Designing a minibinder against a Nostoc lysozyme inhibitor domain

Target, a C-type lysozyme inhibitor domain-containing protein from an unclassified Nostoc: MIAHFALPASADSTANLLLNLQCEGGYNVNIWKTKKSSELLYRSASSNGNLSLGKGTSQATEGVRVYKFQNGNYQYWVWDGTLDSQQSGTLEVYKDNSIQQKYACTKR

Starting binder, a helical protein of 85 residues: QRMSAKEVLKELADDLVERVGKVEEFDEELFEKVKEDIKEKARKYLKGSIRGRFLILLQSWYDEAKNGSVKDALKFFEDRIEFLQ

Modelled complex:
Amino acid sequence: MIAHFALPASADSTANLLLNLQCEGGYNVNIWKTKKSSELLYRSASSNGNLSLGKGTSQATEGVRVYKFQNGNYQYWVWDGTLDSQQSGTLEVYKDNSIQQKYACTKR
Amino acid sequence: QRMSAKEVLKELADDLVERVGKVEEFDEELFEKVKEDIKEKARKYLKGSIRGRFLILLQSWYDEAKNGSVKDALKFFEDRIEFLQ
């Protein structure tokens, strides 16, 4: 069976997938951009629960990109690419500007 | 013997701290000059994705110092640079 090279179109999609990461600790992390307002969305899923955040921002310089999300005194930074490999990503969780967790991730 | 990326990052971060570590209030002329000077060094001595990450962190420091708290901005920058190393 030869795999199909074109992705199926989503007739119901209100957002485009920008980044899909599988992270340490069993977290799956997705970044989306809404079609109507270009809002950046964060979703994470794990056995301990799910988190959905909106109103994200991004910065990019010289081929490096980060997506930033705020939830109260927590910040979630998702790097597209790592210092070691462009095929990887990183999820960083901050509380009150202090690093709480850093998860190495692979792109899917 | 070349300096490692970690050693360069430390020197750049130390330079920032030396120039603005005792400054308590945002000073746009000073902080813009420091940012641009350190950016120039980063372009000269860092490369690849580590340079891009550093430049994002440097701009984030400047933005937080300007729009928020100078002390918190520097603390945030130091913690994140330590993380890169």
């Amino acid at each position: 069976m030869i795999a199909h090279f074109a992705l199926p179109a989503s007739a119901d999609s209100t957002a485009n997938l920008l980044l899909n990461l599988q992270c340490e600790g069993g977290y799956n992390v997705n970044i989306w951009k809404t079609k109507k307002s270009s809002e950046l969305l964060y979703r994470s899923a794990s056995s301990n629960g799910n988190l959905s955040l909106g109103k994200g921002t991004s910065q990019a310089t010289e081929g490096v990109r980060v997506y930033k999300f705020q939830n109260g005194n927590y910040q979630y930074w998702v790097w597209d690419g790592t210092l070691d490999s462009q095929q990887s990503g990183t999820l960083e969780v901050y509380k009150d500007n202090s690093i709480q967790q850093k998860y190495a991730c692979t792109k899917r | 013997q070349r300096m490692s990326a970690k050693e360069v990052l430390k020197e750049l971060a130390d330079d920032l701290v030396e120039r603005v570590g005792k400054v308590e209030e945002f000073d746009e002329e000073l902080f813009e000059k420091v940012k641009e000077d350190i950016k120039e060094k980063a372009r000269k001595y860092l490369k690849g994705s580590i340079r891009g990450r550093f430049l994002i962190l440097l701009q984030s420091w400047y933005d937080e110092a300007k729009n928020g708290s100078v002390k918190d901005a520097l603390k945030f920058f130091e913690d994140r640079i330590e993380f890169l190393q």

The site lies mostly on the target's strands, where Val64, Val66, Trp77, Trp79, Tyr94 and Ile99 offer hydrophobic surface beside polar Gln59, Thr61, Lys68 and Lys102. Loops add Glu62, Leu83 and Asn97. The binder meets this face mainly with helices 3 and 4.

All structures and binding outcomes here are computed predictions, not assay measurements. Every substitution is in the binder, and each mutant is compared with the parent sequence, meaning the best design so far.

1. Arg43, in helix 2, only grazes target Glu62, while Arg51, in helix 3, packs against it and forms a salt bridge. Would dropping Arg43→Met + Arg51→Lys from the panel mean missing a better binder? Result: No, predicted binding is about the same, and the parent stays. Met43 packs against Glu62 and Lys51 keeps the bridge, so the charge pairing survives.

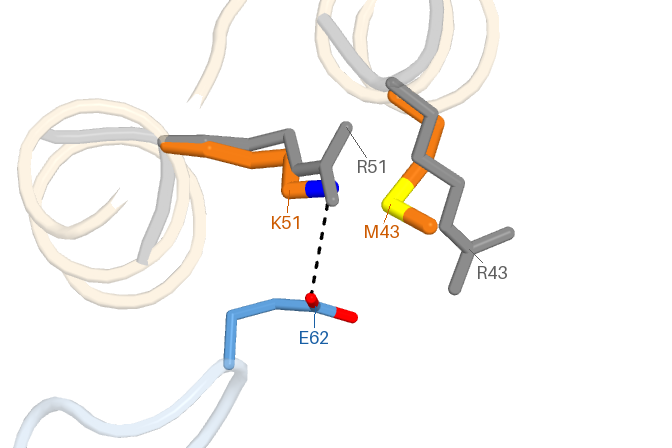
Arg43→Met and Arg51→Lys beside target Glu62, with old side chains gray, new ones orange and target residues blue. These views use one predicted model apiece and draw its polar contacts as dashes; the text counts only contacts that most of the models share.

2. Arg43 lies at the fringe of the interface, just reaching target Glu62. Is complex formation predicted to be favoured or disfavoured by Arg43→Lys? Result: Neither. Lysine keeps the positive charge and the same glancing contact, which probably leaves little to change.

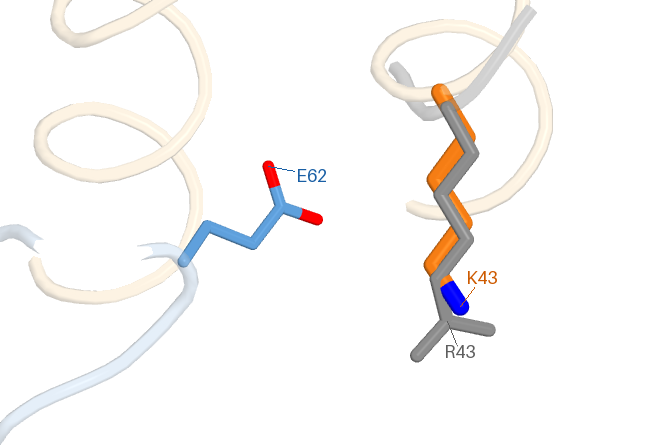
Arg43→Lys near target Glu62.

3. Ser49, in helix 3, brushes target Val64, Leu83 and Gln86. Arg80, in helix 4, packs against target Trp77 and Tyr94 and hydrogen-bonds to the tyrosine. Is Ser49→Ala + Arg80→Asn better, worse or the same for binding? Result: Much worse by prediction, so it is discarded. The binder has no reliable placement on the target. Arg80 has more contact to lose, but this pair cannot assign the blame.

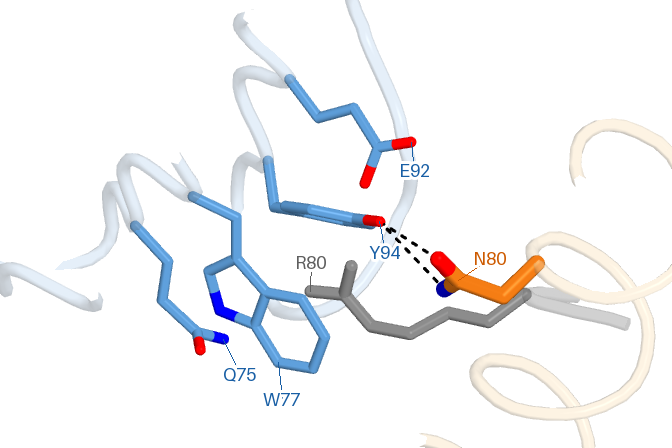
Arg80→Asn with target Gln75, Trp77, Glu92 and Tyr94.

4. Arg51 lies against target Glu62 and pairs with its charge. What is the verdict on Arg51→Lys alone: tighter, looser or the same? Result: About the same predicted binding. Lysine preserves both packing and salt bridge, and binder Arg53 gains contact with target Val64. Either long, positive side chain appears to serve.

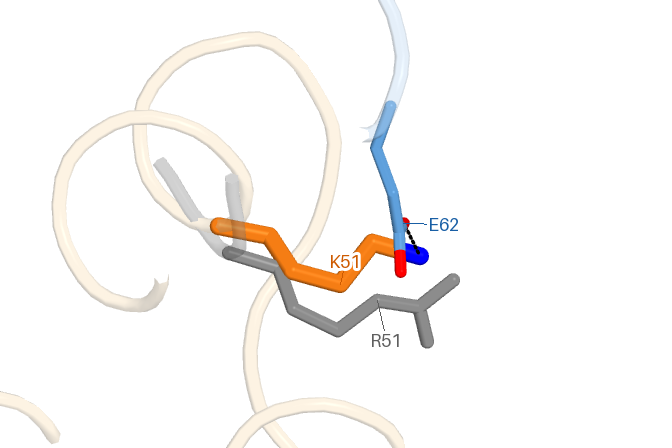
Arg51→Lys beside target Glu62.

5. Leu55, in helix 3, makes only light contact with target Thr61 and Glu62. Would leaving out Leu55→Lys mean overlooking a better binder? Result: No, it is expected to bind about equally well. Lys55 forms a salt bridge with Glu62, while binder Phe76 loses contact with target Trp77. Another positive charge may add little where Arg51 already pairs with the glutamate.

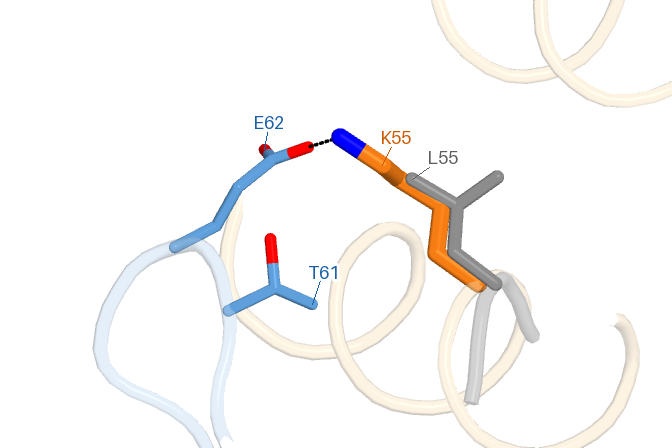
Leu55→Lys with target Thr61 and Glu62.

6. Ile56, in helix 3, nestles among target Gln59, Thr61, Val64, Val66 and Trp79. Phe83, in helix 4, rests on target Ile99 and Lys102. Does Ile56→Phe + Phe83→His favour or disfavour the complex? Result: It is strongly disfavoured in the model, which finds no dependable bound arrangement. A ring may crowd the space that isoleucine fills, and histidine is more polar than the phenylalanine it replaces. Either could be responsible.

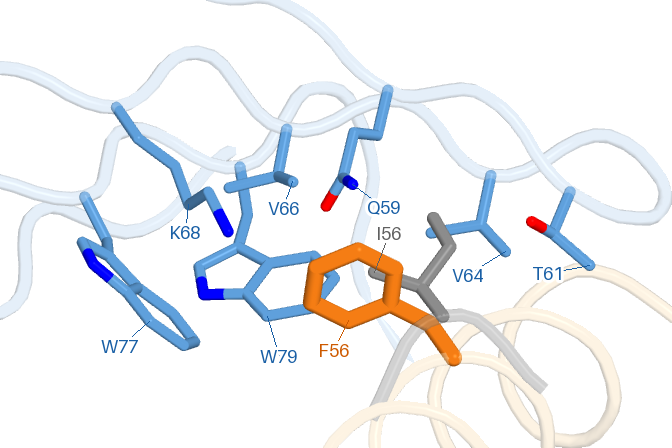
Ile56→Phe among target Gln59, Thr61, Val64, Val66, Lys68, Trp77 and Trp79.

7. Ser49 sits lightly against the target near Val64 and Leu83, while Ile56 covers the patch around target Val64, Val66 and Trp79. Is Ser49→Gln + Ile56→Ser better than the parent, worse or the same? Result: Predicted binding is far worse, with no trustworthy pose. Small, polar serine plausibly leaves that hydrophobic patch unfilled. Both mutants at position 56 fit a need for isoleucine's size and shape, though each carries a second substitution.

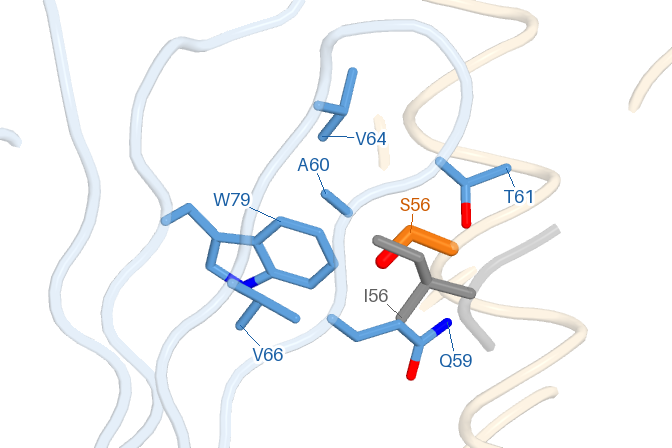
Ile56→Ser with target Gln59, Thr61, Val64, Val66 and Trp79.

8. Arg80 lies across target Trp77 and Tyr94, hydrogen-bonding to the latter. Does Arg80→Asn alone make binding tighter, looser or the same? Result: Much looser, as predicted here, and the binder's position becomes uncertain. This substitution is therefore enough to account for mutant 3. Asparagine is probably too short to lie along the aromatic rings.

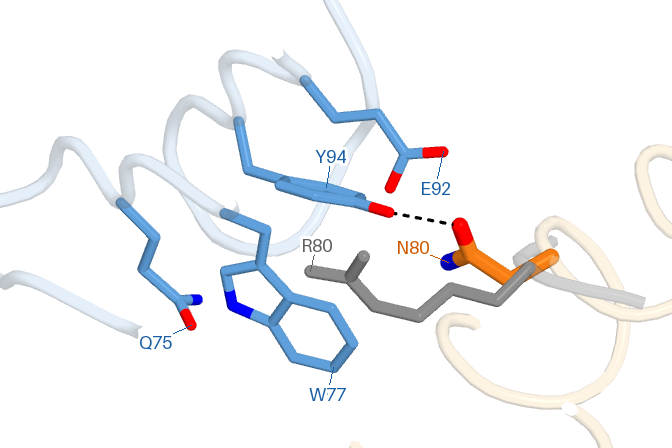
Arg80→Asn near target Gln75, Trp77, Glu92 and Tyr94.

9. Asp79, in helix 4, scarcely reaches target Asn97. Would dropping Asp79→His mean missing a better binder? Result: Yes, keep it; it is predicted to bind better and becomes the parent sequence. His79 packs against target Ser98 and hydrogen-bonds to the backbone of Ile99. Its ring offers both surface and a hydrogen-bonding group, which likely outweighs the loss of binder Phe76's contact with target Trp77 and binder Phe83's with target Lys102.

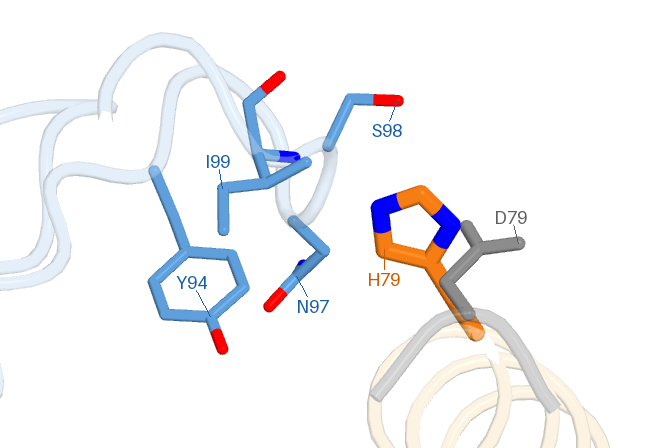
Asp79→His with target Tyr94, Asn97, Ser98 and Ile99.

10. Ser49 now skims target Val64, Thr82 and Asp84, and Phe76, in helix 4, packs against target Asn97. Is complex formation favoured or disfavoured by Ser49→Pro + Phe76→Tyr? Result: Neither, according to the prediction, so the parent stays. Pro49 remains peripheral, Tyr76 keeps the packing and adds a hydrogen bond to Asn97, and binder Ile56 loses contact with target Ala60. A hydrogen bond at this edge may do little more than replace one with water.

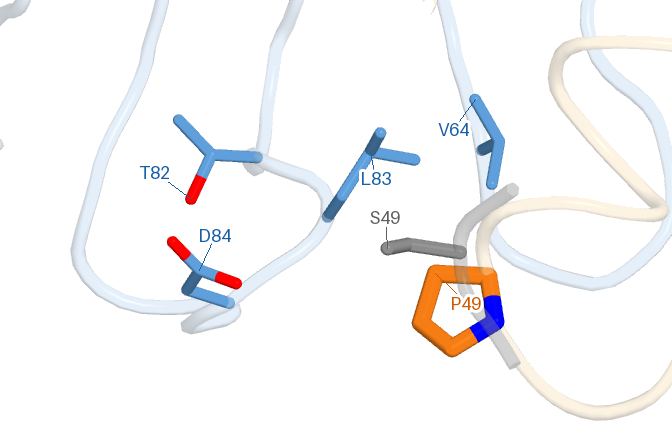
Ser49→Pro near target Val64, Thr82, Leu83 and Asp84.

11. Gln1, in the binder's opening loop, has no lasting contact with the target. Arg80 packs against target Trp77 and Tyr94. Is Gln1→Asn + Arg80→Gln better, worse or the same? Result: Far better in predicted binding, and both substitutions enter the parent sequence. Asn1 stays clear of the target, and Gln80 keeps the aromatic packing. Binder Phe76 gains target Gln75 and Trp77, and binder Arg53 hydrogen-bonds to the backbone of target Gly81. Binder Ile56 loses target Ala60, and binder Ser60 loses its hydrogen bond to target Gln59. Glutamine, longer than asparagine but more compact than arginine, may let the helices settle better, although neither substitution is tested alone.

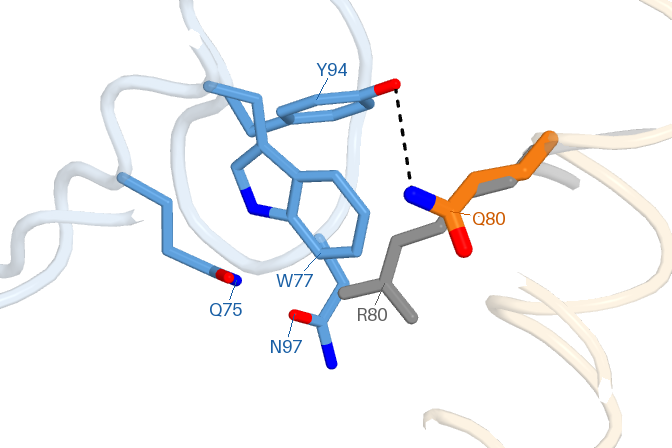
Arg80→Gln with target Gln75, Trp77, Tyr94 and Asn97.

12. Arg53, in helix 3, packs against target Trp79 and Leu83 and hydrogen-bonds to the backbone of Gly81. What is the verdict on Arg53→Tyr? Result: About the same predicted binding, so it is not adopted. Tyr53 keeps those interactions, adds packing on target Val64 and Thr82, and hydrogen-bonds to the Thr82 backbone. The contacts do not explain why this brings no gain.

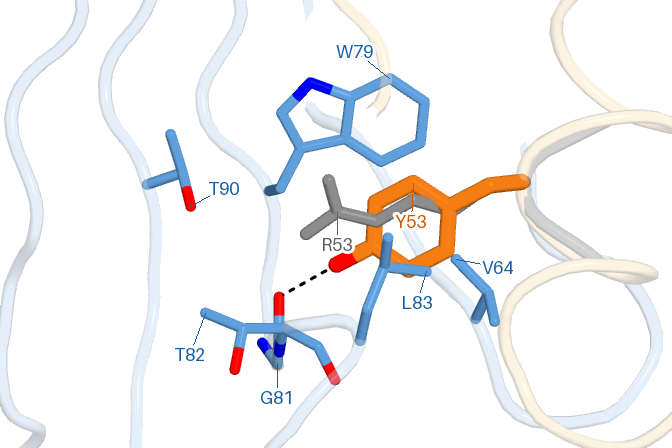
Arg53→Tyr with target Val64, Trp79, Gly81, Thr82 and Leu83.

13. Near the end of helix 4, binder Phe83 rests on target Ile99 and binder Leu84 grazes target Leu83. Would omitting Phe83→Tyr + Leu84→Pro cost the panel a better binder? Result: No, drop it; predicted binding declines sharply. Tyr83 still packs on Ile99, and both new residues hydrogen-bond through their backbones to target Lys102. Binder Ser49 bonds to the target Thr82 backbone, and binder Arg53 trades its bond to target Gly81 for a salt bridge with Glu92. Binder Leu55 and His79 lose target Glu62 and Ser98, respectively. Proline may distort the helix end and shift the binder, but the tyrosine could also contribute.

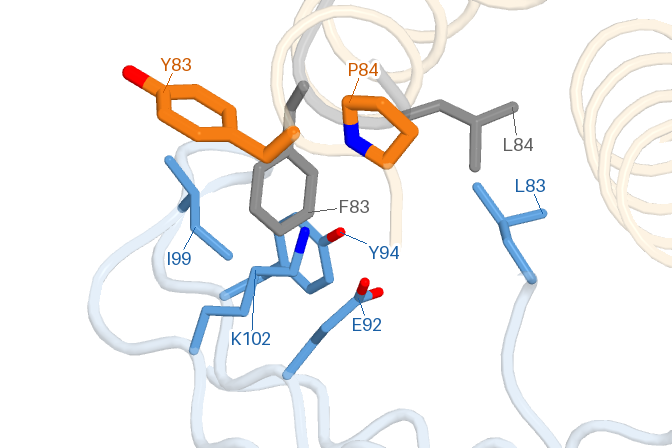
Phe83→Tyr and Leu84→Pro with target Leu83, Glu92, Tyr94, Ile99 and Lys102.

14. Ile50, in helix 3, packs against target Leu83, and Arg53 contacts target Trp79, Leu83 and the Gly81 backbone. Does Ile50→Leu + Arg53→Glu favour or disfavour the complex? Result: Neither; predicted formation is essentially unaffected. Leu50 makes no stable contact, and Glu53 packs on target Val64 and Trp79 without the backbone bond. With arginine, tyrosine and glutamate all accepted, covering Trp79 seems to matter more at position 53 than charge does.

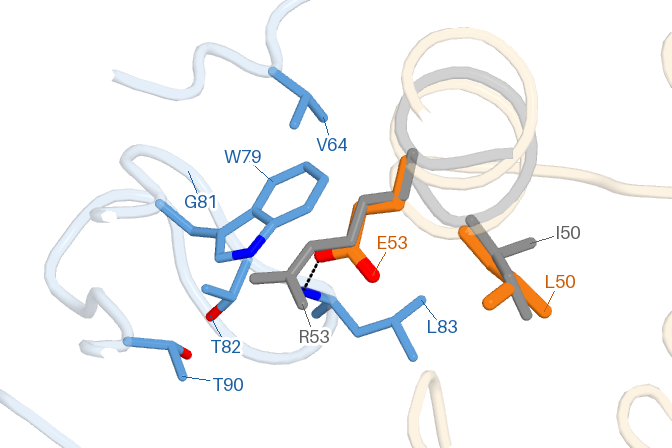
Arg53→Glu and Ile50→Leu with target Val64, Trp79, Gly81, Thr82 and Leu83.

15. Ile50 makes a hydrophobic contact with Leu83 in a target loop. Is Ile50→Thr better, worse or the same? Result: About the same in the model. The smaller, more polar threonine hardly reaches Leu83. Together with the previous mutant, this suggests that the contact contributes little.

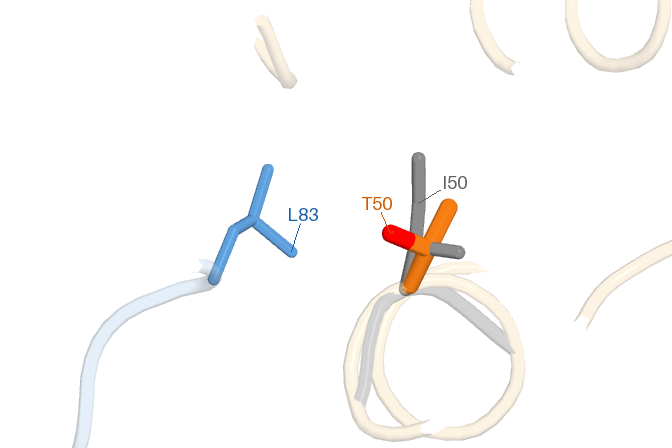
Ile50→Thr beside target Leu83.

16. In the current parent, Arg43 forms a salt bridge with target Glu62, and Gln80 packs against target Trp77 and Tyr94. Is binding tighter, looser or the same with Arg43→Leu + Gln80→Met? Result: It is predicted to be much looser, and the parent stays. Leu43 only brushes Glu62, while Met80 retains the aromatic packing. Binder Ser60 regains its bond to target Gln59, and binder Leu84 packs on target Leu83. Losing the salt bridge, the polar tip at position 80, or both may be the cause. The earlier tolerated swaps at position 43 come from a parent without that bridge, so they cannot settle it.

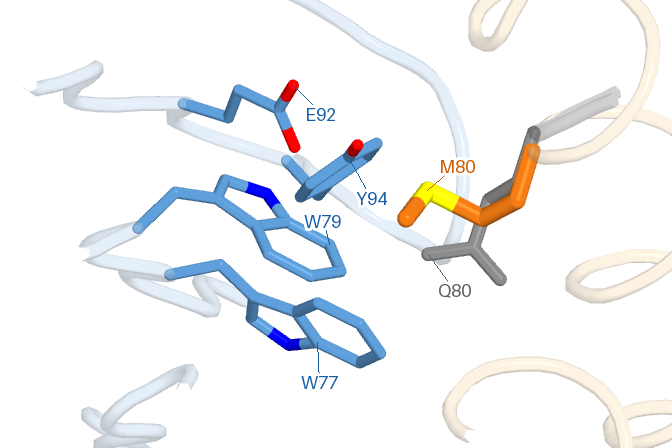
Gln80→Met with target Trp77, Trp79, Glu92 and Tyr94.

17. Phe76 packs against target Gln75, Trp77, Tyr94 and Asn97. His79 packs against target Ser98 and Ile99 and bonds to the Ile99 backbone. Would dropping Phe76→Ile + His79→Asp mean missing a better binder? Result: No, expected binding falls steeply. Ile76 reaches only Asn97, Asp79 has no persistent contact, and binder Arg53 loses its bond to target Gly81. Undoing the gain of mutant 9 probably hurts, and losing the ring at position 76 may add to the cost.

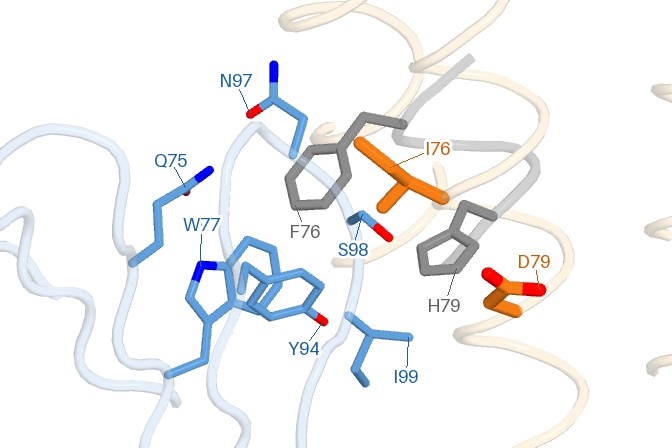
Phe76→Ile and His79→Asp with target Gln75, Trp77, Tyr94, Asn97, Ser98 and Ile99.

18. Asp63, in helix 3, lies just within reach of target Gln59. Is the complex favoured or disfavoured by Asp63→Glu? Result: Neither, by prediction. Glu63 makes no steady contact, binder His79 gains target Tyr94, and binder Ser49 loses a hydrogen bond to the backbone of target Leu83. This position is probably too peripheral for a conservative swap to matter.

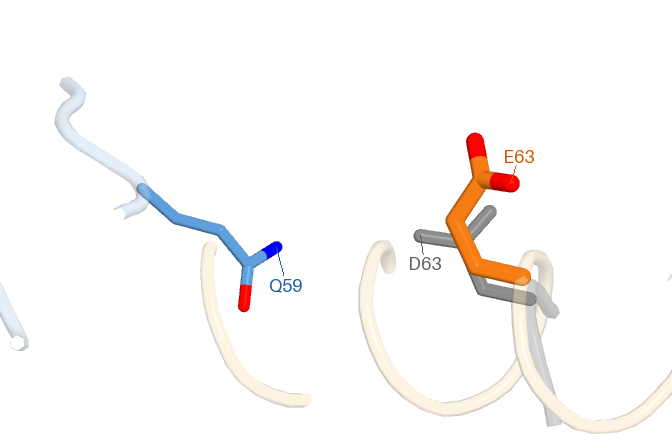
Asp63→Glu near target Gln59.

19. Phe76 sits among target Gln75, Trp77, Tyr94 and Asn97, and binder Leu84 lightly touches target Leu83. Is Phe76→Trp + Leu84→Ile better than the parent, worse or the same? Result: Far worse in predicted binding, so it is set aside. Trp76 keeps only Trp77 and Tyr94, and Ile84 has no regular contact. Binder Ser49 and Arg53 lose their bonds to the target backbone, and binder His79 loses target Ser98. Binder Ser60 gains a bond to target Gln59, and binder Gln85 packs on target Lys102. The larger ring may displace the binder, though isoleucine could also unsettle the helix end.

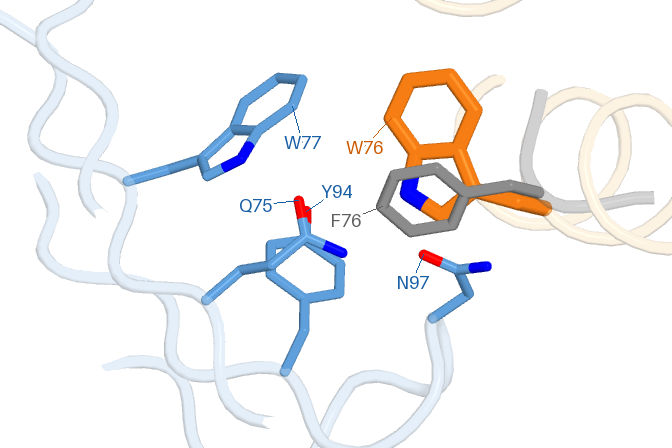
Phe76→Trp with target Gln75, Trp77, Tyr94 and Asn97.

The best design overall is mutant 11, which carries Gln1→Asn + Asp79→His + Arg80→Gln. It is predicted to bind far better than the starting design, with a confidently modelled interface.

Final sequence: NRMSAKEVLKELADDLVERVGKVEEFDEELFEKVKEDIKEKARKYLKGSIRGRFLILLQSWYDEAKNGSVKDALKFFEHQIEFLQ

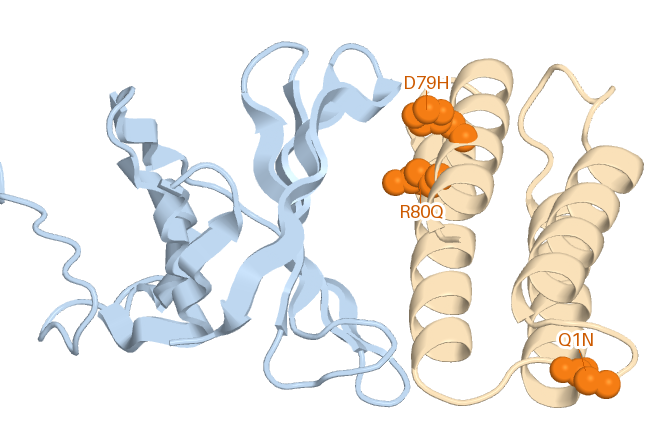
The final complex, with the target pale blue, the binder pale orange and side chains that differ from the start as orange spheres.

For this target, the predictions favour hydrophobic packing from helix 3: binder Ile56 against target Val64, Val66 and Trp79, with binder Leu57, which is never varied, across target Trp77 and Trp79. Position 53 also covers target Trp79 and accepts quite different sizeable side chains. Target Glu62 pairs with arginine or lysine at binder position 51, and Arg43 is prudent to retain. Binder positions 50, 55 and 63 tolerate the substitutions tried.

On helix 4, the predictions favour histidine at 79 to reach the backbone of target Ile99, and glutamine at 80 to lie against target Trp77 and Tyr94. They also favour keeping phenylalanine at 76, where tyrosine is tolerated in an earlier parent, and at 83, against target Ile99.

The clearest choices to avoid are asparagine at 80 and, by comparison with histidine, aspartate at 79. Phenylalanine or serine at 56, isoleucine or tryptophan at 76, methionine at 80, and changes at 83 or 84 are suspect, but appear only in double mutants. Extra salt bridges and hydrogen bonds around the rim do not reliably improve predicted binding.